# Editing a minibinder against a GIY-YIG nuclease family protein

The binder covered a largely helical surface of a GIY-YIG nuclease family protein from a Rhodospirillales bacterium, where acidic side chains mingled with histidines and nonpolar residues. All complexes described here were computer models, and all binding outcomes were predictions drawn from them.

Target sequence, possibly one domain of the protein: MALFGRGNDAPPVYAEPQDPKWVRASSGHFHRLVHIDPEEEGLSRASGVYVIWHSGVKPGWVYAGRSNDLATALHEAGNSDDIMSYEVHGGLFVTWALVKEEFQNGVLKYLTDTMRPHIANPAAAKIDDYPVPVLPPGSTG

Starting binder, 64 residues: DLEEIFSRRYLGPDASEEDVMEAVRLARREGAALLRFLYHSFWESGNFRLFRRAYRRVEAEEAQ

Modelled complex:
Amino acid sequence: MALFGRGNDAPPVYAEPQDPKWVRASSGHFHRLVHIDPEEEGLSRASGVYVIWHSGVKPGWVYAGRSNDLATALHEAGNSDDIMSYEVHGGLFVTWALVKEEFQNGVLKYLTDTMRPHIANPAAAKIDDYPVPVLPPGSTG
Amino acid sequence: DLEEIFSRRYLGPDASEEDVMEAVRLARREGAALLRFLYHSFWESGNFRLFRRAYRRVEAEEAQ
């Protein structure tokens, strides 16, 4: 069944989680939060969802968000003491997906519910949108 | 004011990559507040490429 049908007034069709195409660096690895340059990566005024996690012996999801200016969002994450506190636990990683604005709340709702990031995003706590299932970063290779 | 003293010692206009590497080593030992301070400082000064290079070199040292 094509999700790209004409005249799309129907409610979203639930399917298996889809790959939102989480971005990797040219090396094939995910970007490190502490030294990514979001403007160099073309994220000024880019719209989408982003996820931050830490690696190490006991990896964990740290934060998830959405923004219409991902460069500002990632810079603000690097300026957060709470988020940066996880850098020493195996390093902080970040990725994003250029999800259409109308689906961003649903994706963020799903990510928040399934990942339970260490640091709550107050905007995500207020989301009433129906969850839009997506694969987490790293599940496709 | 530790951030002011740290900035003067390591983050001046003549700071070398080696100075920044030492700042990164210290911040990684001292904790998140100093790491965030370094991140912010290099963002604001426009020298983020120097910070990125130094950070990656420190990571490479620690992996050896």

The binder's third and fourth helices made most of the contacts. Each round applied one edit to the incumbent, the best design up to that point.

## Round 1: p.Arg36Gln

The edit p.Arg36Gln was a predicted loss for binding. In helix 3, Arg36 had lain against the target's Asn79 and formed a salt bridge with its Asp81. The variant could not be placed reliably, but shorter, neutral glutamine presumably gave up that attraction. The starting design remained the incumbent.

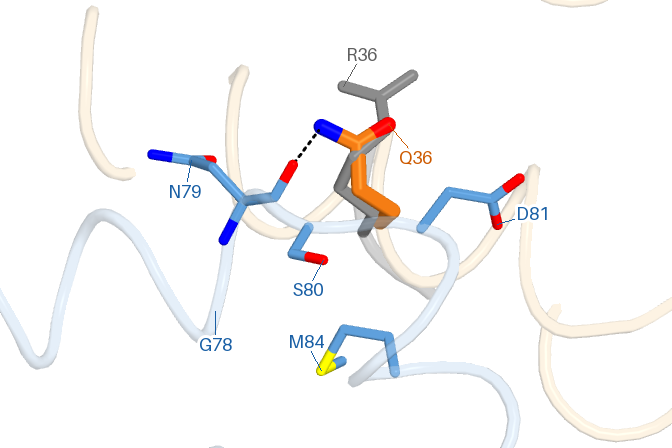
The p.Arg36Gln edit near target Asn79 and Asp81, with the old side chain gray, the new one orange and target residues blue. Dashes in these pictures mark polar contacts in a single prediction; the description keeps to bonds found in a majority of the models.

## Round 2: p.Ala32Pro

The thing to know about p.Ala32Pro is that it weakened the modelled interaction. Ala32, early in helix 3, had nestled against the target's Met84 and Ser85. No dependable arrangement emerged with proline, whose ring may have crowded this spot. Alanine stayed.

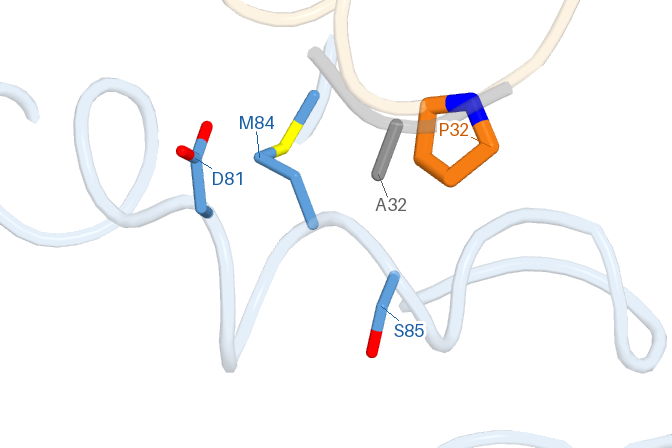
The p.Ala32Pro edit beside target Met84 and Ser85.

## Round 3: p.Tyr55Asn

The p.Tyr55Asn variant's predicted binding fell far below the incumbent's. From helix 4, Tyr55 had covered the target's Val34 and His35 and hydrogen-bonded to its Glu87. The variant's position was uncertain, but asparagine probably lacked the breadth and reach to do both jobs. The edit was dropped.

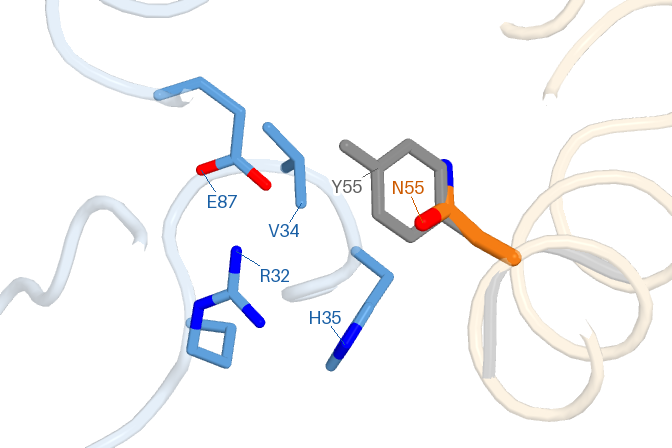
The p.Tyr55Asn variant laid onto the earlier pose, with target Val34, His35 and Glu87.

## Round 4: p.Phe51Tyr

The edit p.Phe51Tyr was a computed setback for binding. Phe51, in helix 4, had only grazed the target's Val34, and the variant found no convincing orientation. The added hydroxyl may have been hard to accommodate, although so faint a contact explained little. Phenylalanine was retained.

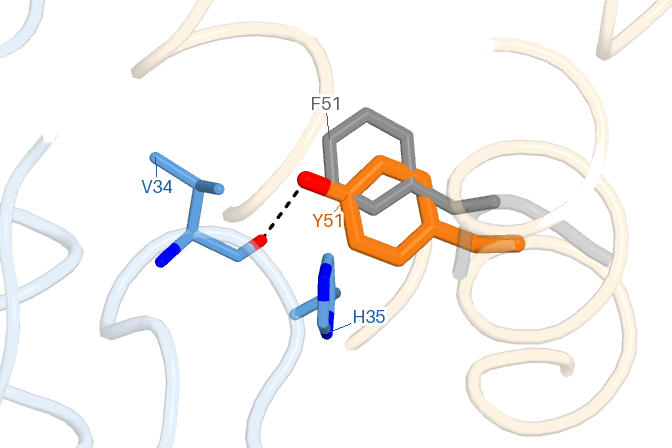
The p.Phe51Tyr edit near target Val34 and His35.

## Round 5: p.Ala33Pro

The main point about p.Ala33Pro is that it greatly strengthened the predicted interaction. Both alanine and proline merely brushed the target's Asp81. Elsewhere, the binder's Leu35 and Tyr39 gained packing against target Met84, while its His40 lost a hydrogen bond to target Asn79.

Proline restricts the backbone and is often tolerated in a helix's first turn, so it may have settled helix 3 into a better fit. Unlike position 32, this site was not pressed against the target. The variant became the incumbent.

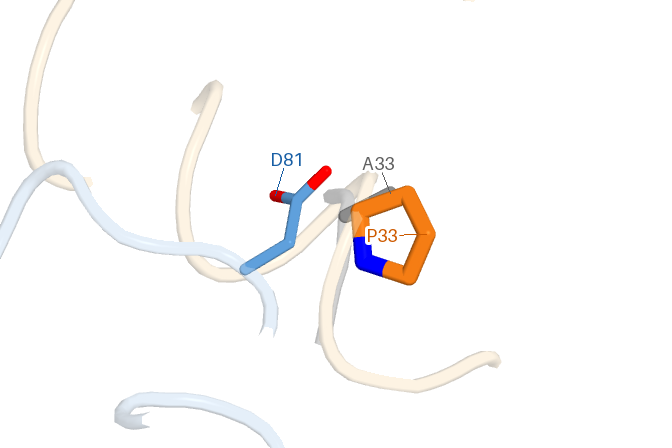
The p.Ala33Pro edit near target Asp81.

## Round 6: p.Phe48Leu

In modelled binding, the p.Phe48Leu variant badly underperformed the incumbent. Phe48, in helix 4, had rested on the target's His35 and Asp37, whereas leucine reached only Asp37. The binder's Leu35 and Tyr39 also lost contact with target Met84. A broad aromatic face seemed to matter beyond simple hydrophobicity, and Phe48 stayed.

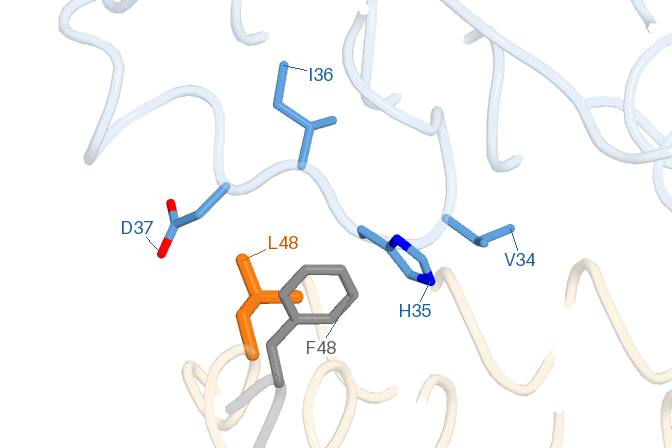
The p.Phe48Leu edit beside target His35 and Asp37.

## Round 7: p.Arg36Ala

The edit p.Arg36Ala was a large predicted loss for binding. In the incumbent, Arg36 touched the target's Asn79, Ser80 and Met84 while pairing with its Asp81. The alanine variant gave no trustworthy complex. Together with glutamine, it suggested that this site needed length and positive charge. The edit was discarded.

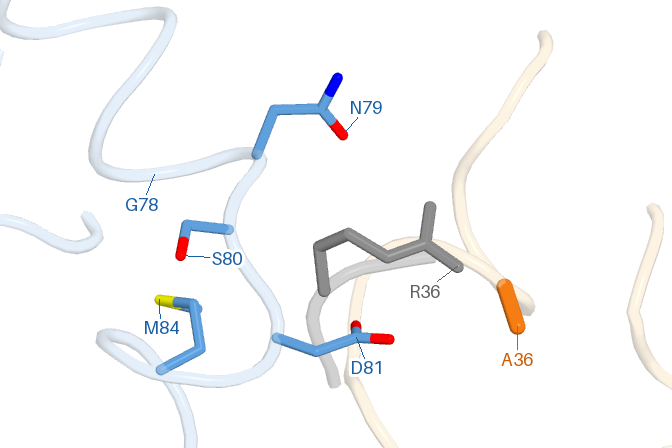
The p.Arg36Ala variant laid onto the earlier pose, with target Asn79, Ser80, Asp81 and Met84.

## Round 8: p.His40Tyr

The notable thing about p.His40Tyr is that it weakened computed binding. Histidine and tyrosine both leaned on the target's Asn79 from helix 3, so the contacts did not explain the decline. The incumbent kept His40.

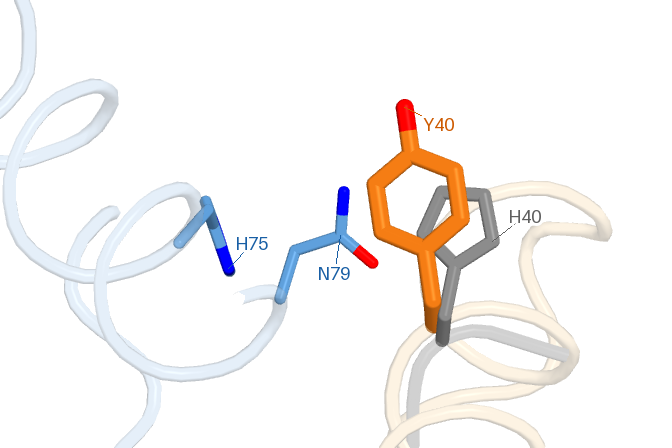
The p.His40Tyr edit near target His75 and Asn79.

## Round 9: p.Arg56His

The p.Arg56His variant's predicted binding trailed the incumbent's by a wide margin. Histidine preserved this helix 4 position's packing against the target's His35, but other contacts shifted. The binder's Leu35 and Tyr39 left target Met84, its Arg36 left target Ser80, and its Arg28 approached the similarly charged target Arg32.

Binder His40 regained its hydrogen bond to target Asn79, and binder Arg52 met target Asp37, apparently without compensating. The shorter side chain may have altered how the whole binder sat. Arg56 was retained.

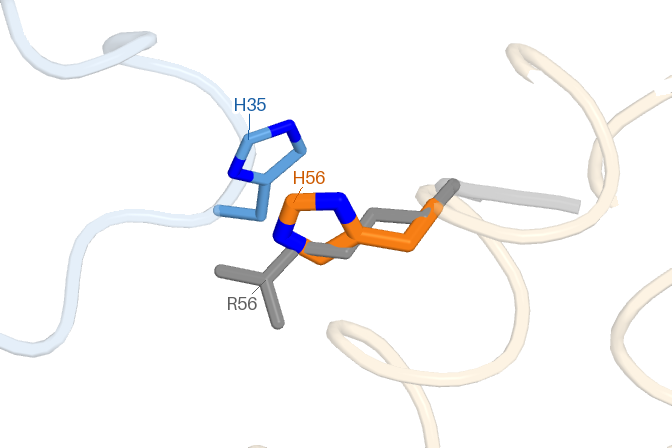
The p.Arg56His edit beside target His35.

## Round 10: p.Glu59Arg

The edit p.Glu59Arg was a heavy loss for modelled binding. Glu59, in helix 4, had formed a salt bridge with the target's Arg32 and a hydrogen bond with its His35, despite lying near its acidic Glu87. The variant's placement was unresolved, but reversing the charge probably turned attraction to Arg32 into repulsion. The incumbent stood.

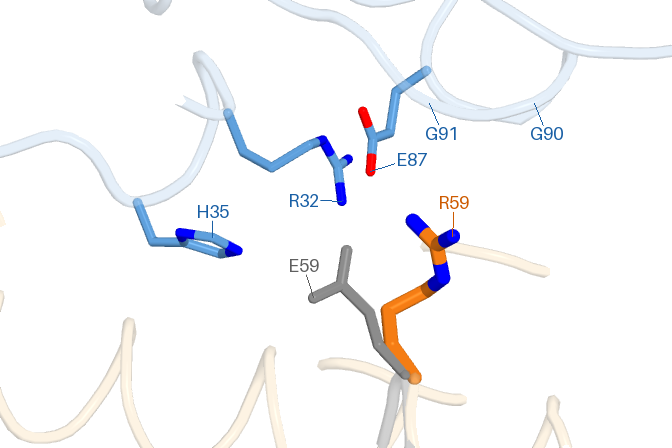
The p.Glu59Arg variant laid onto the earlier pose, with target Arg32, His35 and Glu87.

## Round 11: p.Arg56Ala

The thing to know about p.Arg56Ala is that it sharply weakened the predicted interaction. Alanine scarcely reached the target's His35, on which arginine had rested. Binder Phe48 also lost His35, and binder Tyr39 lost target Met84, although binder Arg52 gained a hydrogen bond to the His35 backbone. Since histidine had kept the local contact and also fared poorly, arginine's length or charge seemed important. Arg56 stayed.

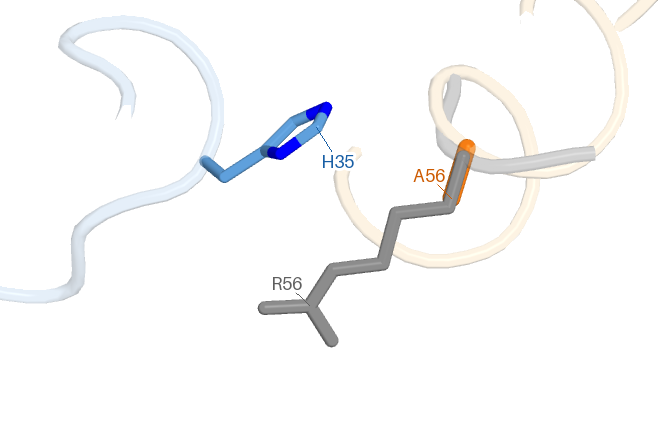
The p.Arg56Ala edit beside target His35.

## Round 12: p.Tyr39Asp

The p.Tyr39Asp variant's computed binding fell well short of the incumbent's. From helix 3, Tyr39 had spanned the target's Val34, Gly78 and Met84. No reliable complex emerged with aspartate, a small, charged residue that was probably costly to bury on this nonpolar patch. The edit was set aside.

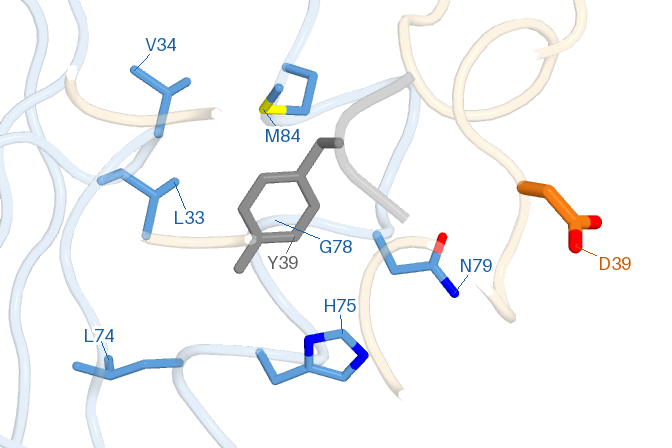
The p.Tyr39Asp variant laid onto the earlier pose, with target Val34, Gly78 and Met84.

## Round 13: p.Phe42Met

The edit p.Phe42Met was a large predicted gain for binding. Neither residue at this helix 3 position made lasting contact with the target. Binder Arg52 gained a hydrogen bond to the backbone of target His35, while binder Tyr55 stopped packing against that histidine.

The same hydrogen bond had appeared with p.Arg56Ala, so it was unlikely to be the whole explanation. Flexible methionine may have eased packing within the binder itself. This variant became the incumbent, carrying Pro33 and Met42.

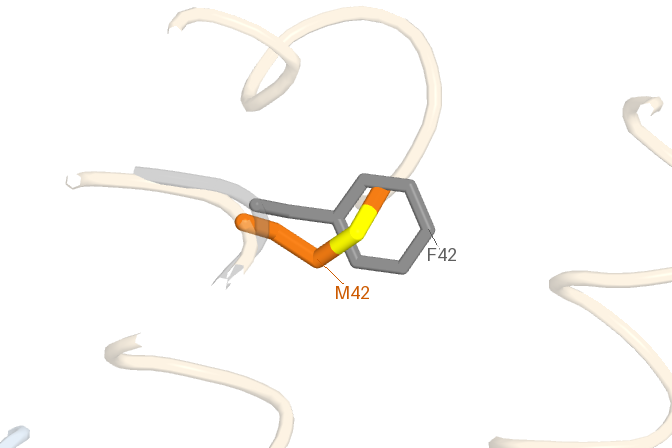
The p.Phe42Met edit, with no target residue close enough to be drawn.

## Round 14: p.Glu59Gln

The main point about p.Glu59Gln is that it greatly weakened the modelled interaction. Glutamine kept the hydrogen bond to target His35 and removed the like-charge pairing with target Glu87, but lost the salt bridge to target Arg32.

Binder Tyr39 traded target Val34 for His75, and binder Tyr55 returned to target His35. Binder Arg36 lost its hydrogen bond to target Asn79 and its packing on Met84. Both replacements at position 59 thus pointed to the value of negative charge, and Glu59 was kept.

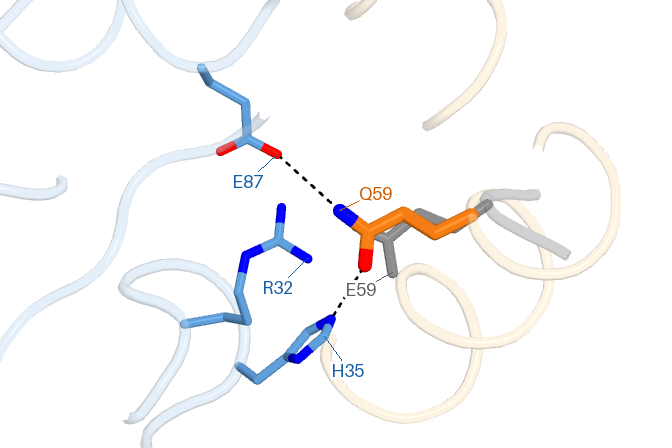
The p.Glu59Gln edit among target Arg32, His35 and Glu87.

## Round 15: p.Phe48Arg

The p.Phe48Arg variant's predicted binding greatly underperformed the incumbent's. Arginine formed salt bridges with the target's Asp37 and Glu39 but surrendered phenylalanine's packing across its His35, Ile36 and Asp37. Binder His40 replaced Arg36 as the hydrogen-bond partner of target Asn79. Binder Arg36 also lost packing on target Asp81, while binder Tyr55 regained target His35.

Salt bridges must compete with water and apparently could not replace the ring, echoing the leucine result. Phe48 remained.

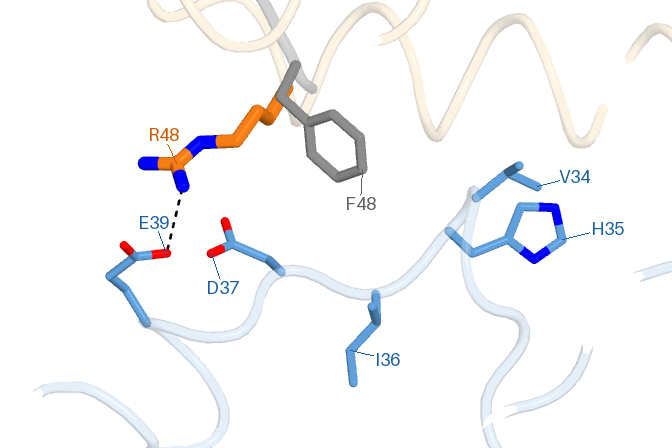
The p.Phe48Arg edit near target His35, Ile36, Asp37 and Glu39.

## Round 16: p.Leu35Arg

The edit p.Leu35Arg was a large computed loss for binding. Leu35, in helix 3, had fitted against the target's Met84 and Glu87. Although arginine might have paired with the glutamate, the variant could not be positioned with confidence. Compact, nonpolar leucine probably suited the space better, and it was retained.

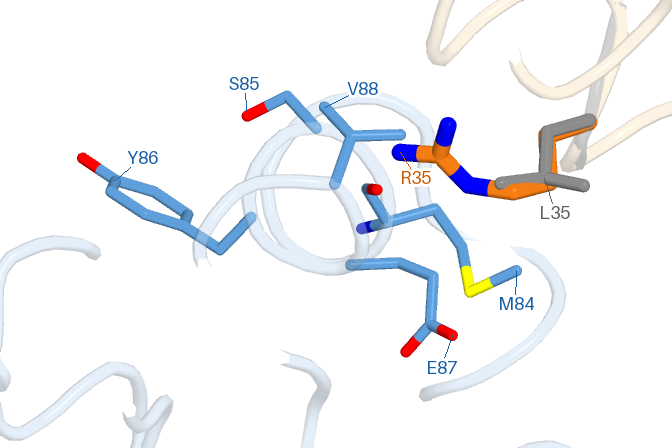
The p.Leu35Arg variant laid onto the earlier pose, with target Met84 and Glu87.

## The resulting design

The best design carried p.Ala33Pro and p.Phe42Met. Its interface was modelled with confidence, and its predicted binding far exceeded that of the starting design.

Final sequence: DLEEIFSRRYLGPDASEEDVMEAVRLARREGAPLLRFLYHSMWESGNFRLFRRAYRRVEAEEAQ

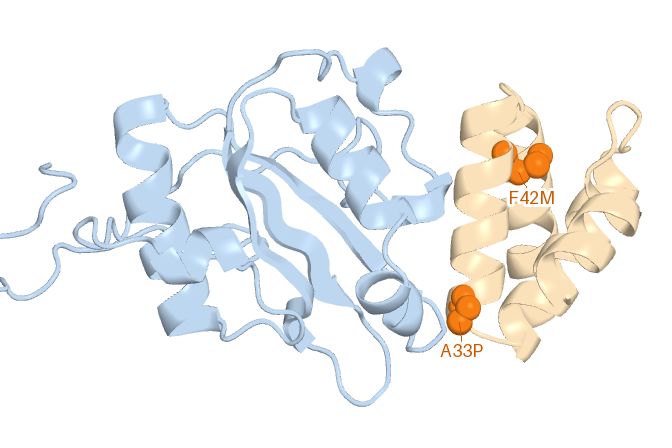
The whole final complex, with the target pale blue, the binder pale orange and the side chains of binder Pro33 and Met42 as orange spheres.

## What the target wanted from a binder

The predictions favored aromatic side chains at three binder positions: Tyr39 over target Val34, Gly78 and Met84; Phe48 across target His35 to Asp37; and Tyr55 against target Val34 and Glu87. They also favored small Ala32 and nonpolar Leu35 beside target Met84, long Arg56 on target His35, and the original His40 and Phe51.

The preferred charges were local, with positive binder Arg36 facing target Asp81 and negative binder Glu59 facing target Arg32. Further salt bridges joined binder Arg28 to target Glu87, and binder Arg49 and Arg52 to target Glu40, while binder Trp43 lay on target Asp37, Pro38 and His75. These four binder positions went untested.

The models argued against shrinking the aromatic contacts, neutralizing or reversing the paired charges, trading packing for new charges, or placing proline at position 32. Both predicted gains came from positions with little or no target contact, Pro33 and Met42, which probably helped present the side chains already at the interface.